# Reading a nanobody's interface with a GntR family regulator

The starting design is a nanobody that rests against a largely helical surface of its target, a GntR family transcriptional regulator from Peptococcus. Every structure and outcome here is a model's prediction, and none comes from an experiment.

Target sequence: MILIDQRSRVPIYEQIQENFEMLVLTGALKRDEQLPGVRTLAKELAINPNTIAKAYQLMEVAGIIYSLPGRGSFIALTADELRQRHRPQALQKFREVTFHLKEVGVAETEARAEVSRIYASPSEGRDKNDSRSESDEKI

Starting binder: EVQLVESGGGQVETGGSLRLSCQASGSISSFSMMAWFRQRPGKEREFVATILMIGNYKTYGSSVKGRFTISRDNAKSTVYLQMNSLKPEDTAVYYCYAGKKYYNSWGQGTQVTVSS

Predicted complex (target, then binder):
Amino acid sequence: MILIDQRSRVPIYEQIQENFEMLVLTGALKRDEQLPGVRTLAKELAINPNTIAKAYQLMEVAGIIYSLPGRGSFIALTADELRQRHRPQALQKFREVTFHLKEVGVAETEARAEVSRIYASPSEGRDKNDSRSESDEKI
Amino acid sequence: EVQLVESGGGQVETGGSLRLSCQASGSISSFSMMAWFRQRPGKEREFVATILMIGNYKTYGSSVKGRFTISRDNAKSTVYLQMNSLKPEDTAVYYCYAGKKYYNSWGQGTQVTVSS
Repeated sequence: MILIDQRSRVPIYEQIQENFEMLVLTGALKRDEQLPGVRTLAKELAINPNTIAKAYQLMEVAGIIYSLPGRGSFIALTADELRQRHRPQALQKFREVTFHLKEVGVAETEARAEVSRIYASPSEGRDKNDSRSESDEKI
Repeated sequence: EVQLVESGGGQVETGGSLRLSCQASGSISSFSMMAWFRQRPGKEREFVATILMIGNYKTYGSSVKGRFTISRDNAKSTVYLQMNSLKPEDTAVYYCYAGKKYYNSWGQGTQVTVSS
């Protein structure tokens, strides 16, 4: 029997890039903040230093980080700039999934209801973390 | 969908300690990161601490570095924030955050009040 395990197939260097992008998007790392050194991070994560170096190289080519000789690597973008970077790919993926829904017979009204449910989530509908969340919470 | 519930908030004197807990309704190992944020009175929500689920990489906001420690227990699906040497300016609602590509979840928050 052949099992397909999609979740464990993401390359480690890609996971590292995604984690640093999440740190930028959440505000945990800001523009011009320094990333940990390659050897330091490799030790902390128990990961091959070459994998960390590949992740940093790809982020630098993508303009997500920049390097200063003798000083290390630094965040190049704000959270807003990084969001704008991801918008075209996110919209393209949405188009592809929507085509698949149509192929398998999901009605347009059903597809719209799913979109509405996701956008109704209080954790994702705003520019900033919502100060209302603590005052509106229910038991 | 994963729900996050914070606990451990309360009132404490300056110089005191508190330990916050965040219990997830599902496995936290499925996220790429867990974090704590806070909202001080009259201020925007701000980053406090984060831990990456791959390995043990942690980072802290400058105002709490050296005083706060984030940790996790994957078996209990729980993330902790140990807060030492508390100051009145640490008074805030503290929120747990879980994030991965294309998904995040926020807890409801727990109040921490540090009296002088």

Numbering runs sequentially along each chain, without an antibody scheme. Binder Met33 in the CDR1 loop, with Thr50 and Leu52 in CDR2, covers the target helix bearing Asn19, Met22, Leu23 and Thr26. Binder Ile54 meets target Ile47, and binder Tyr57 lies against target Pro36 and Leu41. In CDR3, Tyr97 touches target Thr26, and Lys101 forms a salt bridge with target Glu18. This design is the first running best.

## The CDR2 and CDR3 loops

Does the variant with Ile54 to Phe and Ser105 to Asn retain less affinity than the running best?

Result: Yes, it is predicted to retain less. The binder shifts, position 54 trades target Ile47 for Ile4, and Asn105 only grazes target Ser123. Binder Leu52 also leaves target Leu23, which may contribute to the loss.

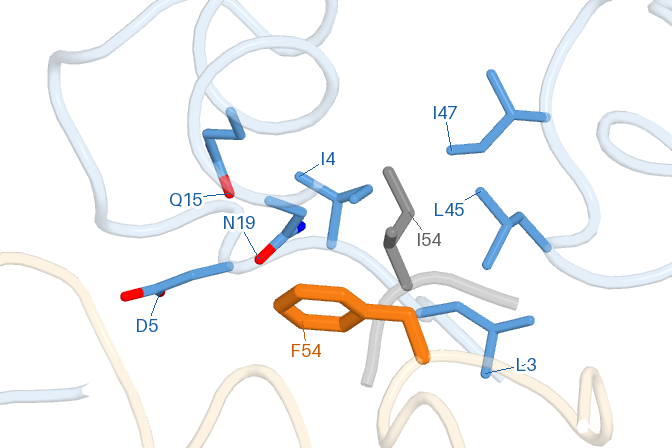
Ile54 to Phe is shown near target Ile4 and Ile47, with the old side chain gray, the new one orange and target residues blue. Each close-up shows one of several predicted models, with close polar atoms joined by dashes; the description keeps to bonds found in a majority of the models.

Are Leu52 to Gly, Lys100 to Arg and Asn104 to Asp together likely to harm binding?

Result: Yes, the predicted harm is large, and no reliable binding arrangement emerges. Glycine removes the side chain that covers target Asn19 and Leu23. That is a plausible cause, since the other two positions had only glancing contacts.

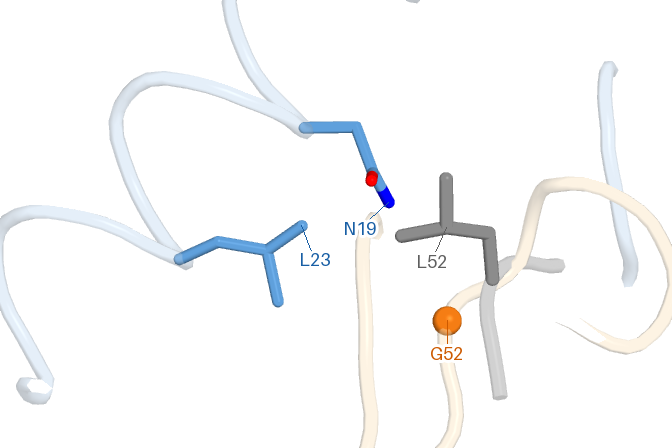
Leu52 to Gly is shown beside target Asn19 and Leu23.

In your view, do Met53 to Lys and Asn104 to His make the binder stick better?

Result: No, they make predicted binding worse. Lys53 gains a salt bridge to target Asp5, and His104 turns a light touch into a hydrogen bond with the backbone of target Ser123. The binder moves, but these added contacts do not explain the decline.

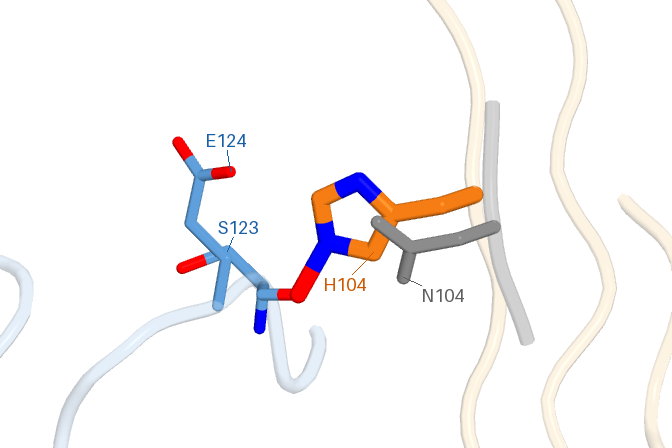
Asn104 to His is shown beside target Ser123 and Glu124.

After Thr50 to His, Gly55 to Asn and Tyr102 to Lys, does the nanobody bind more or less avidly?

Result: Far less avidly, the model suggests, and its placement becomes uncertain. Thr50 had rested on target Leu23, and Tyr102 had hydrogen-bonded to target Lys93. Histidine may crowd the first site, while lysine may be repelled at the second.

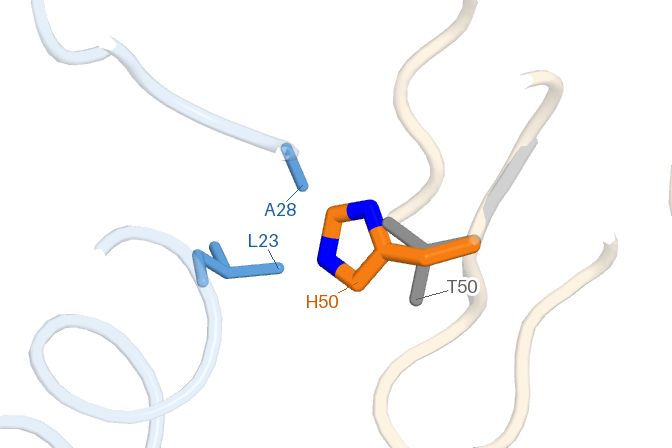
Thr50 to His is overlaid on the earlier pose near target Leu23 and Ala28.

## Around target Asn19 and Leu45

Is the variant with Met53 to Lys, Ile54 to Phe and Gly55 to Tyr a poorer binder than the running best?

Result: No, it is predicted to bind better and becomes the running best. Where Ile54 reached only target Ile47, Phe54 spreads across target Ile12, Gln15, Ile16, Asn19, Leu45 and Ile47. Tyr55 covers target Leu45 and Ile47, where glycine offered little, and Lys53 has no lasting partner. The two rings probably bury enough nonpolar surface to offset the lost salt bridge to target Glu18.

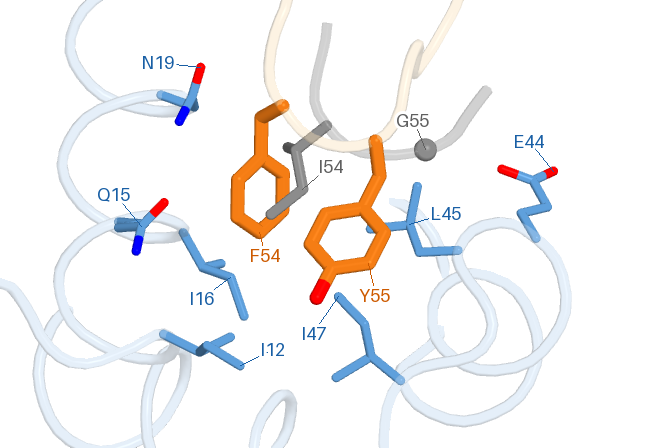
Ile54 to Phe and Gly55 to Tyr are shown with target Ile12, Ile16, Leu45 and Ile47.

Can you tell how binding shifts, if at all, with Tyr55 to Phe?

Result: Predicted binding shifts downward. Without its hydroxyl, the ring keeps target Leu45 but loses Ile47 as the binder moves. The hydroxyl may help position the ring, although no hydrogen bond is evident.

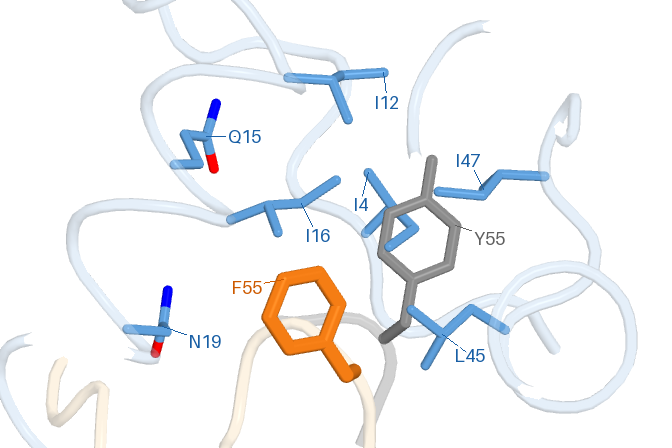
Tyr55 to Phe is shown with target Leu45 and Ile47.

Does the Ser32 to Lys variant retain less affinity than the running best?

Result: No, it is predicted to hold more, and the change is carried forward. Serine only brushed target Asn19 and Met22, whereas lysine settles against Met22 in an adjusted pose. Its long hydrocarbon stem probably suits methionine, and no salt bridge appears.

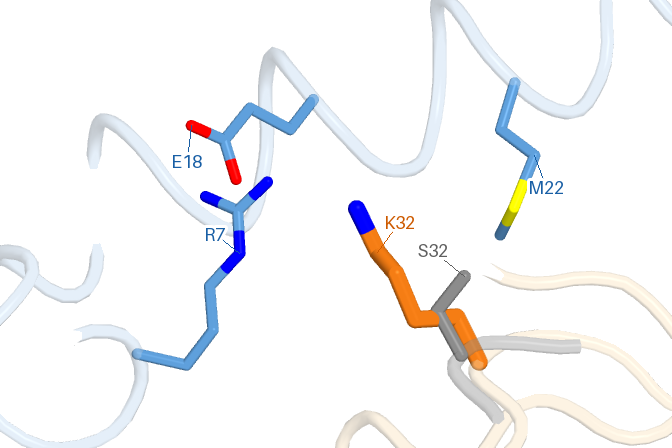
Ser32 to Lys is shown with target Arg7, Glu18 and Met22.

Are Phe54 to Tyr, Tyr55 to Phe and Tyr57 to Phe likely to harm binding?

Result: Yes, they are predicted to be harmful. Tyr54 leaves the nonpolar patch for target Gln15, Glu18 and Asn19, and Phe55 takes over much of its place. Position 57 keeps target Leu41 but gives up Glu44 and Leu45. A hydroxyl at 54 may be awkward to bury, though its effect is not isolated.

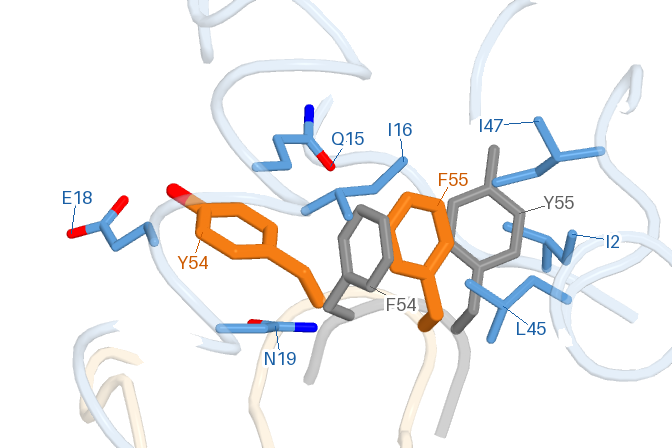
Phe54 to Tyr and Tyr55 to Phe are shown with target Gln15, Ile16, Asn19 and Leu45.

Would you expect Leu52 to Phe to make the binder stick better?

Result: No, modelled binding becomes much worse. The ring touches target Asn19 and Leu23 just as leucine did, so the contacts give no clear explanation. Its bulk may push the binder into a less favorable position.

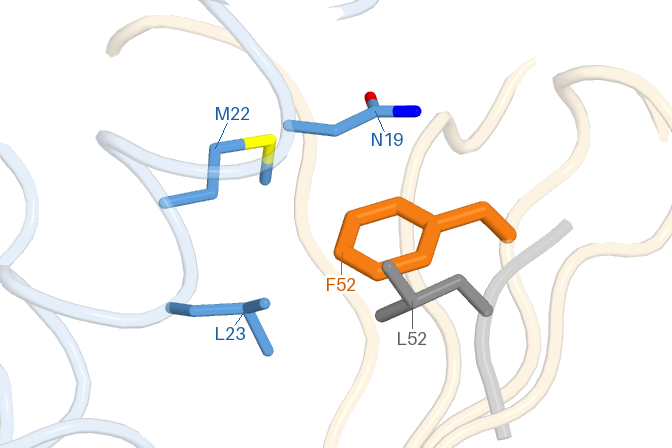
Leu52 to Phe is shown with target Asn19, Met22 and Leu23.

After Lys32 to Asn, Phe54 to Ile and Asn104 to His, is binding more or less avid?

Result: Much less avid, by prediction. Asn32 still meets target Met22, and His104 makes only faint contact. Ile54 keeps target Gln15, Ile16 and Asn19 but loses Ile12, Leu45 and Ile47. This reduced coverage is the likeliest cause, and the restored salt bridge to target Glu18 does not compensate.

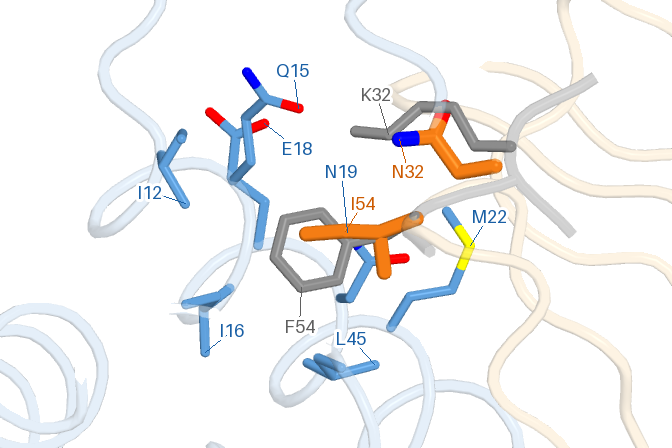
Phe54 to Ile and Lys32 to Asn are shown with target Ile16, Asn19 and Met22.

## The target's helices and C-terminal loop

Is the variant with Tyr57 to Phe, Tyr97 to Arg and Tyr103 to Trp a poorer binder?

Result: Yes, it is computed to be far poorer. Positions 57 and 103 keep their partners, and Arg97 adds a hydrogen bond to the backbone of target Thr26. However, binder Phe37 loses target Thr26, and binder Tyr95 loses target Arg126. A charge at 97 may unsettle this neighboring framework surface.

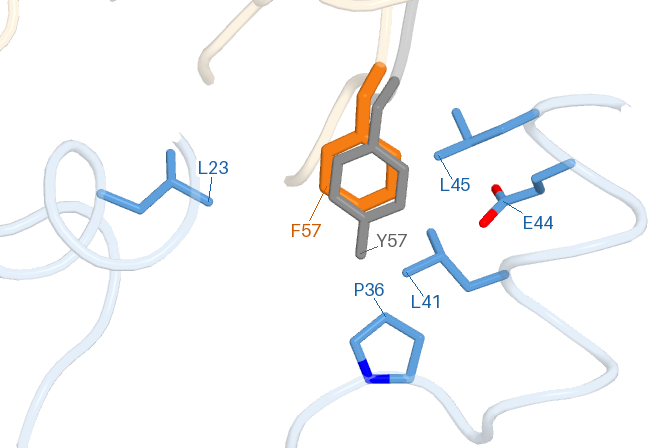
Tyr57 to Phe is shown with target Leu41, Glu44 and Leu45.

How does binding shift, if at all, with Phe54 to Ile and Tyr55 to Gly?

Result: It shifts sharply downward in the prediction, and the binder cannot be placed reliably. Both rings that covered target Leu45 and Ile47 are gone. Binder Lys53 remains, which suggests that the aromatic pair drove the earlier gain.

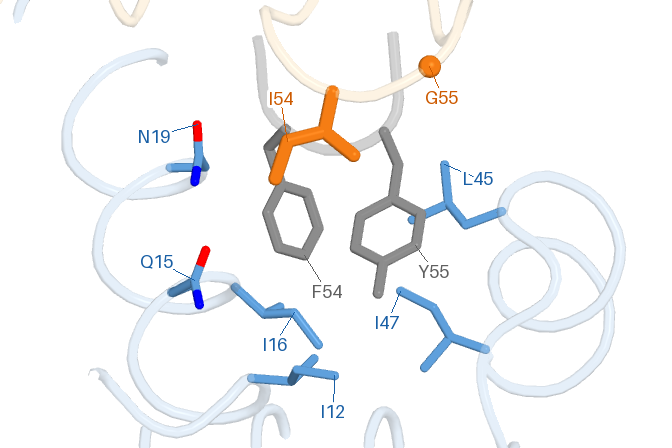
Phe54 to Ile and Tyr55 to Gly are overlaid on the earlier pose near target Ile16, Leu45 and Ile47.

Does a variant combining Phe54 to Ile, Tyr55 to Gly and Gly99 to Arg retain less affinity than the running best?

Result: Yes, it is expected to retain far less. Arg99 forms a salt bridge with target Glu124, where glycine had no stable contact. But positions 54 and 55 both lose target Ile47, and binder Tyr57 slips off target Glu44 and Leu45. New charge pairing apparently cannot replace the rings.

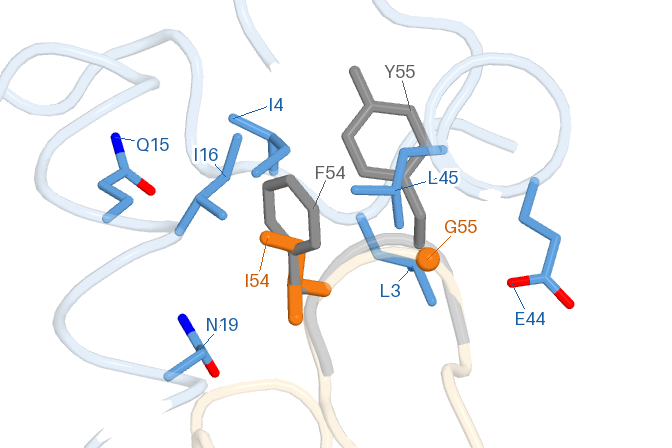
Phe54 to Ile and Tyr55 to Gly are shown with target Ile4, Ile16, Asn19 and Leu45.

Are Phe54 to Asp, Tyr57 to Gln and Tyr103 to Gln likely to harm binding?

Result: Yes, severe harm is predicted, with no dependable pose. Aspartate would be costly to bury among the target isoleucines that Phe54 covered. Glutamine at 57 also removes the ring lying on target Leu41 and Leu45, so both changes may contribute.

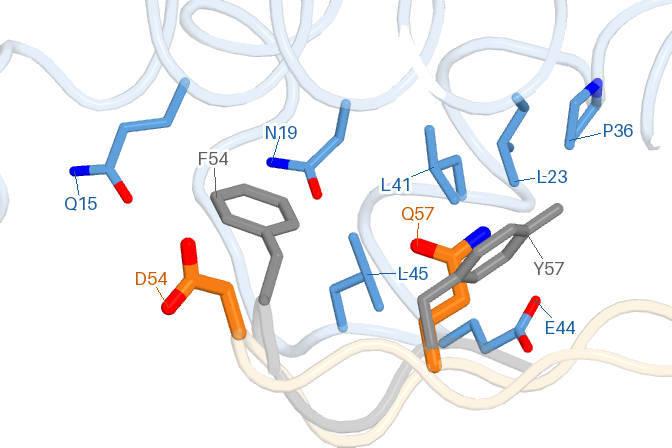
Phe54 to Asp and Tyr57 to Gln are overlaid on the earlier pose near target Gln15, Leu41 and Leu45.

Do you think Tyr97 to Ser makes the binder stick better?

Result: No, it worsens predicted binding. Serine seems too short to reach target Thr26 as tyrosine did. Binder Tyr95 and Trp106 also lose target Arg126 and Gly125, respectively, so the ring may support a wider surface.

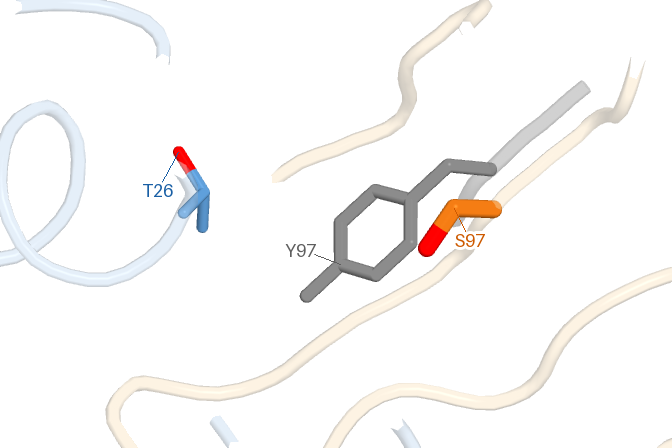
Tyr97 to Ser is shown beside target Thr26.

After Gly99 to Arg and Asn104 to His, does the nanobody bind more or less avidly?

Result: More avidly, the model suggests, and both changes join the running best. Arg99 lies along target Met22 and Thr26, filling space that glycine left open. His104 presses against target Glu124 and hydrogen-bonds to it, where asparagine hardly reached. These gains seem to outweigh binder Phe37 leaving target Thr26, though neither change can be credited alone.

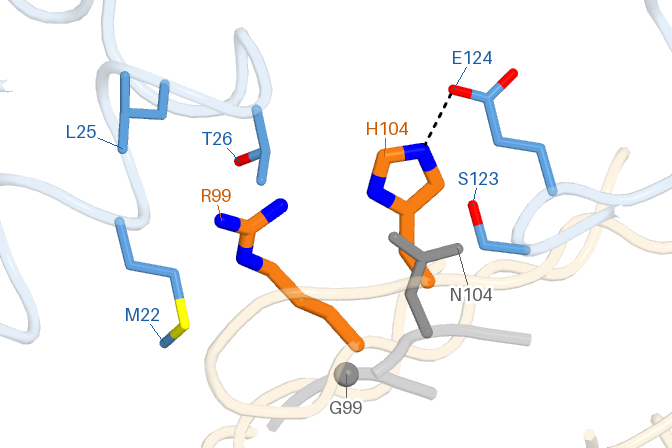
Asn104 to His and Gly99 to Arg are shown with target Met22, Thr26 and Glu124.

## The whole interface

That last variant is the overall best, with a confidently modelled interface and far better predicted binding than the start. It carries the new residues Lys32, Lys53, Phe54, Tyr55, Arg99 and His104.

Final binder: EVQLVESGGGQVETGGSLRLSCQASGSISSFKMMAWFRQRPGKEREFVATILKFYNYKTYGSSVKGRFTISRDNAKSTVYLQMNSLKPEDTAVYYCYARKKYYHSWGQGTQVTVSS

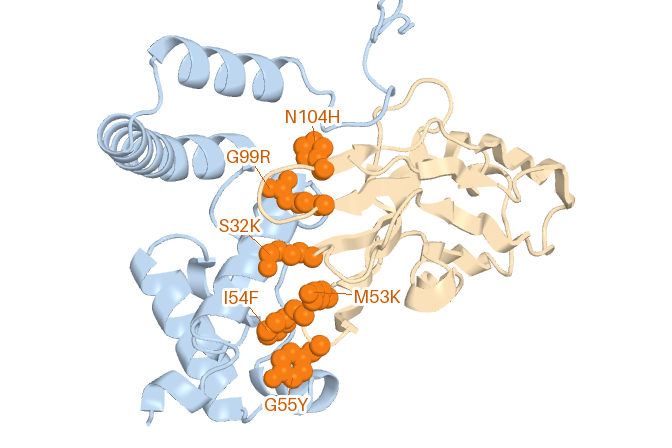
The final complex shows the target in pale blue, the binder in pale orange and the changed side chains as orange spheres.

The predictions favor aromatic cover for the target patch around Ile16, Leu45 and Ile47, specifically binder Phe54 paired with Tyr55, with Tyr57 alongside. Against the target helix from Asn19 to Thr26, they favor a long side chain at binder position 32, leucine at 52 and tyrosine at 97. Binder Arg99 and His104 help as a pair when the rings are in place, although each also appears in weaker variants.

The predictions disfavor removing the aromatic pair, dropping the hydroxyl at 55, enlarging 52 to phenylalanine or shortening 97 to serine. Variants with a smaller or more polar residue replacing Phe54 also fare worse, always alongside other changes. Overall, they reward well-fitted nonpolar contact more consistently than added salt bridges.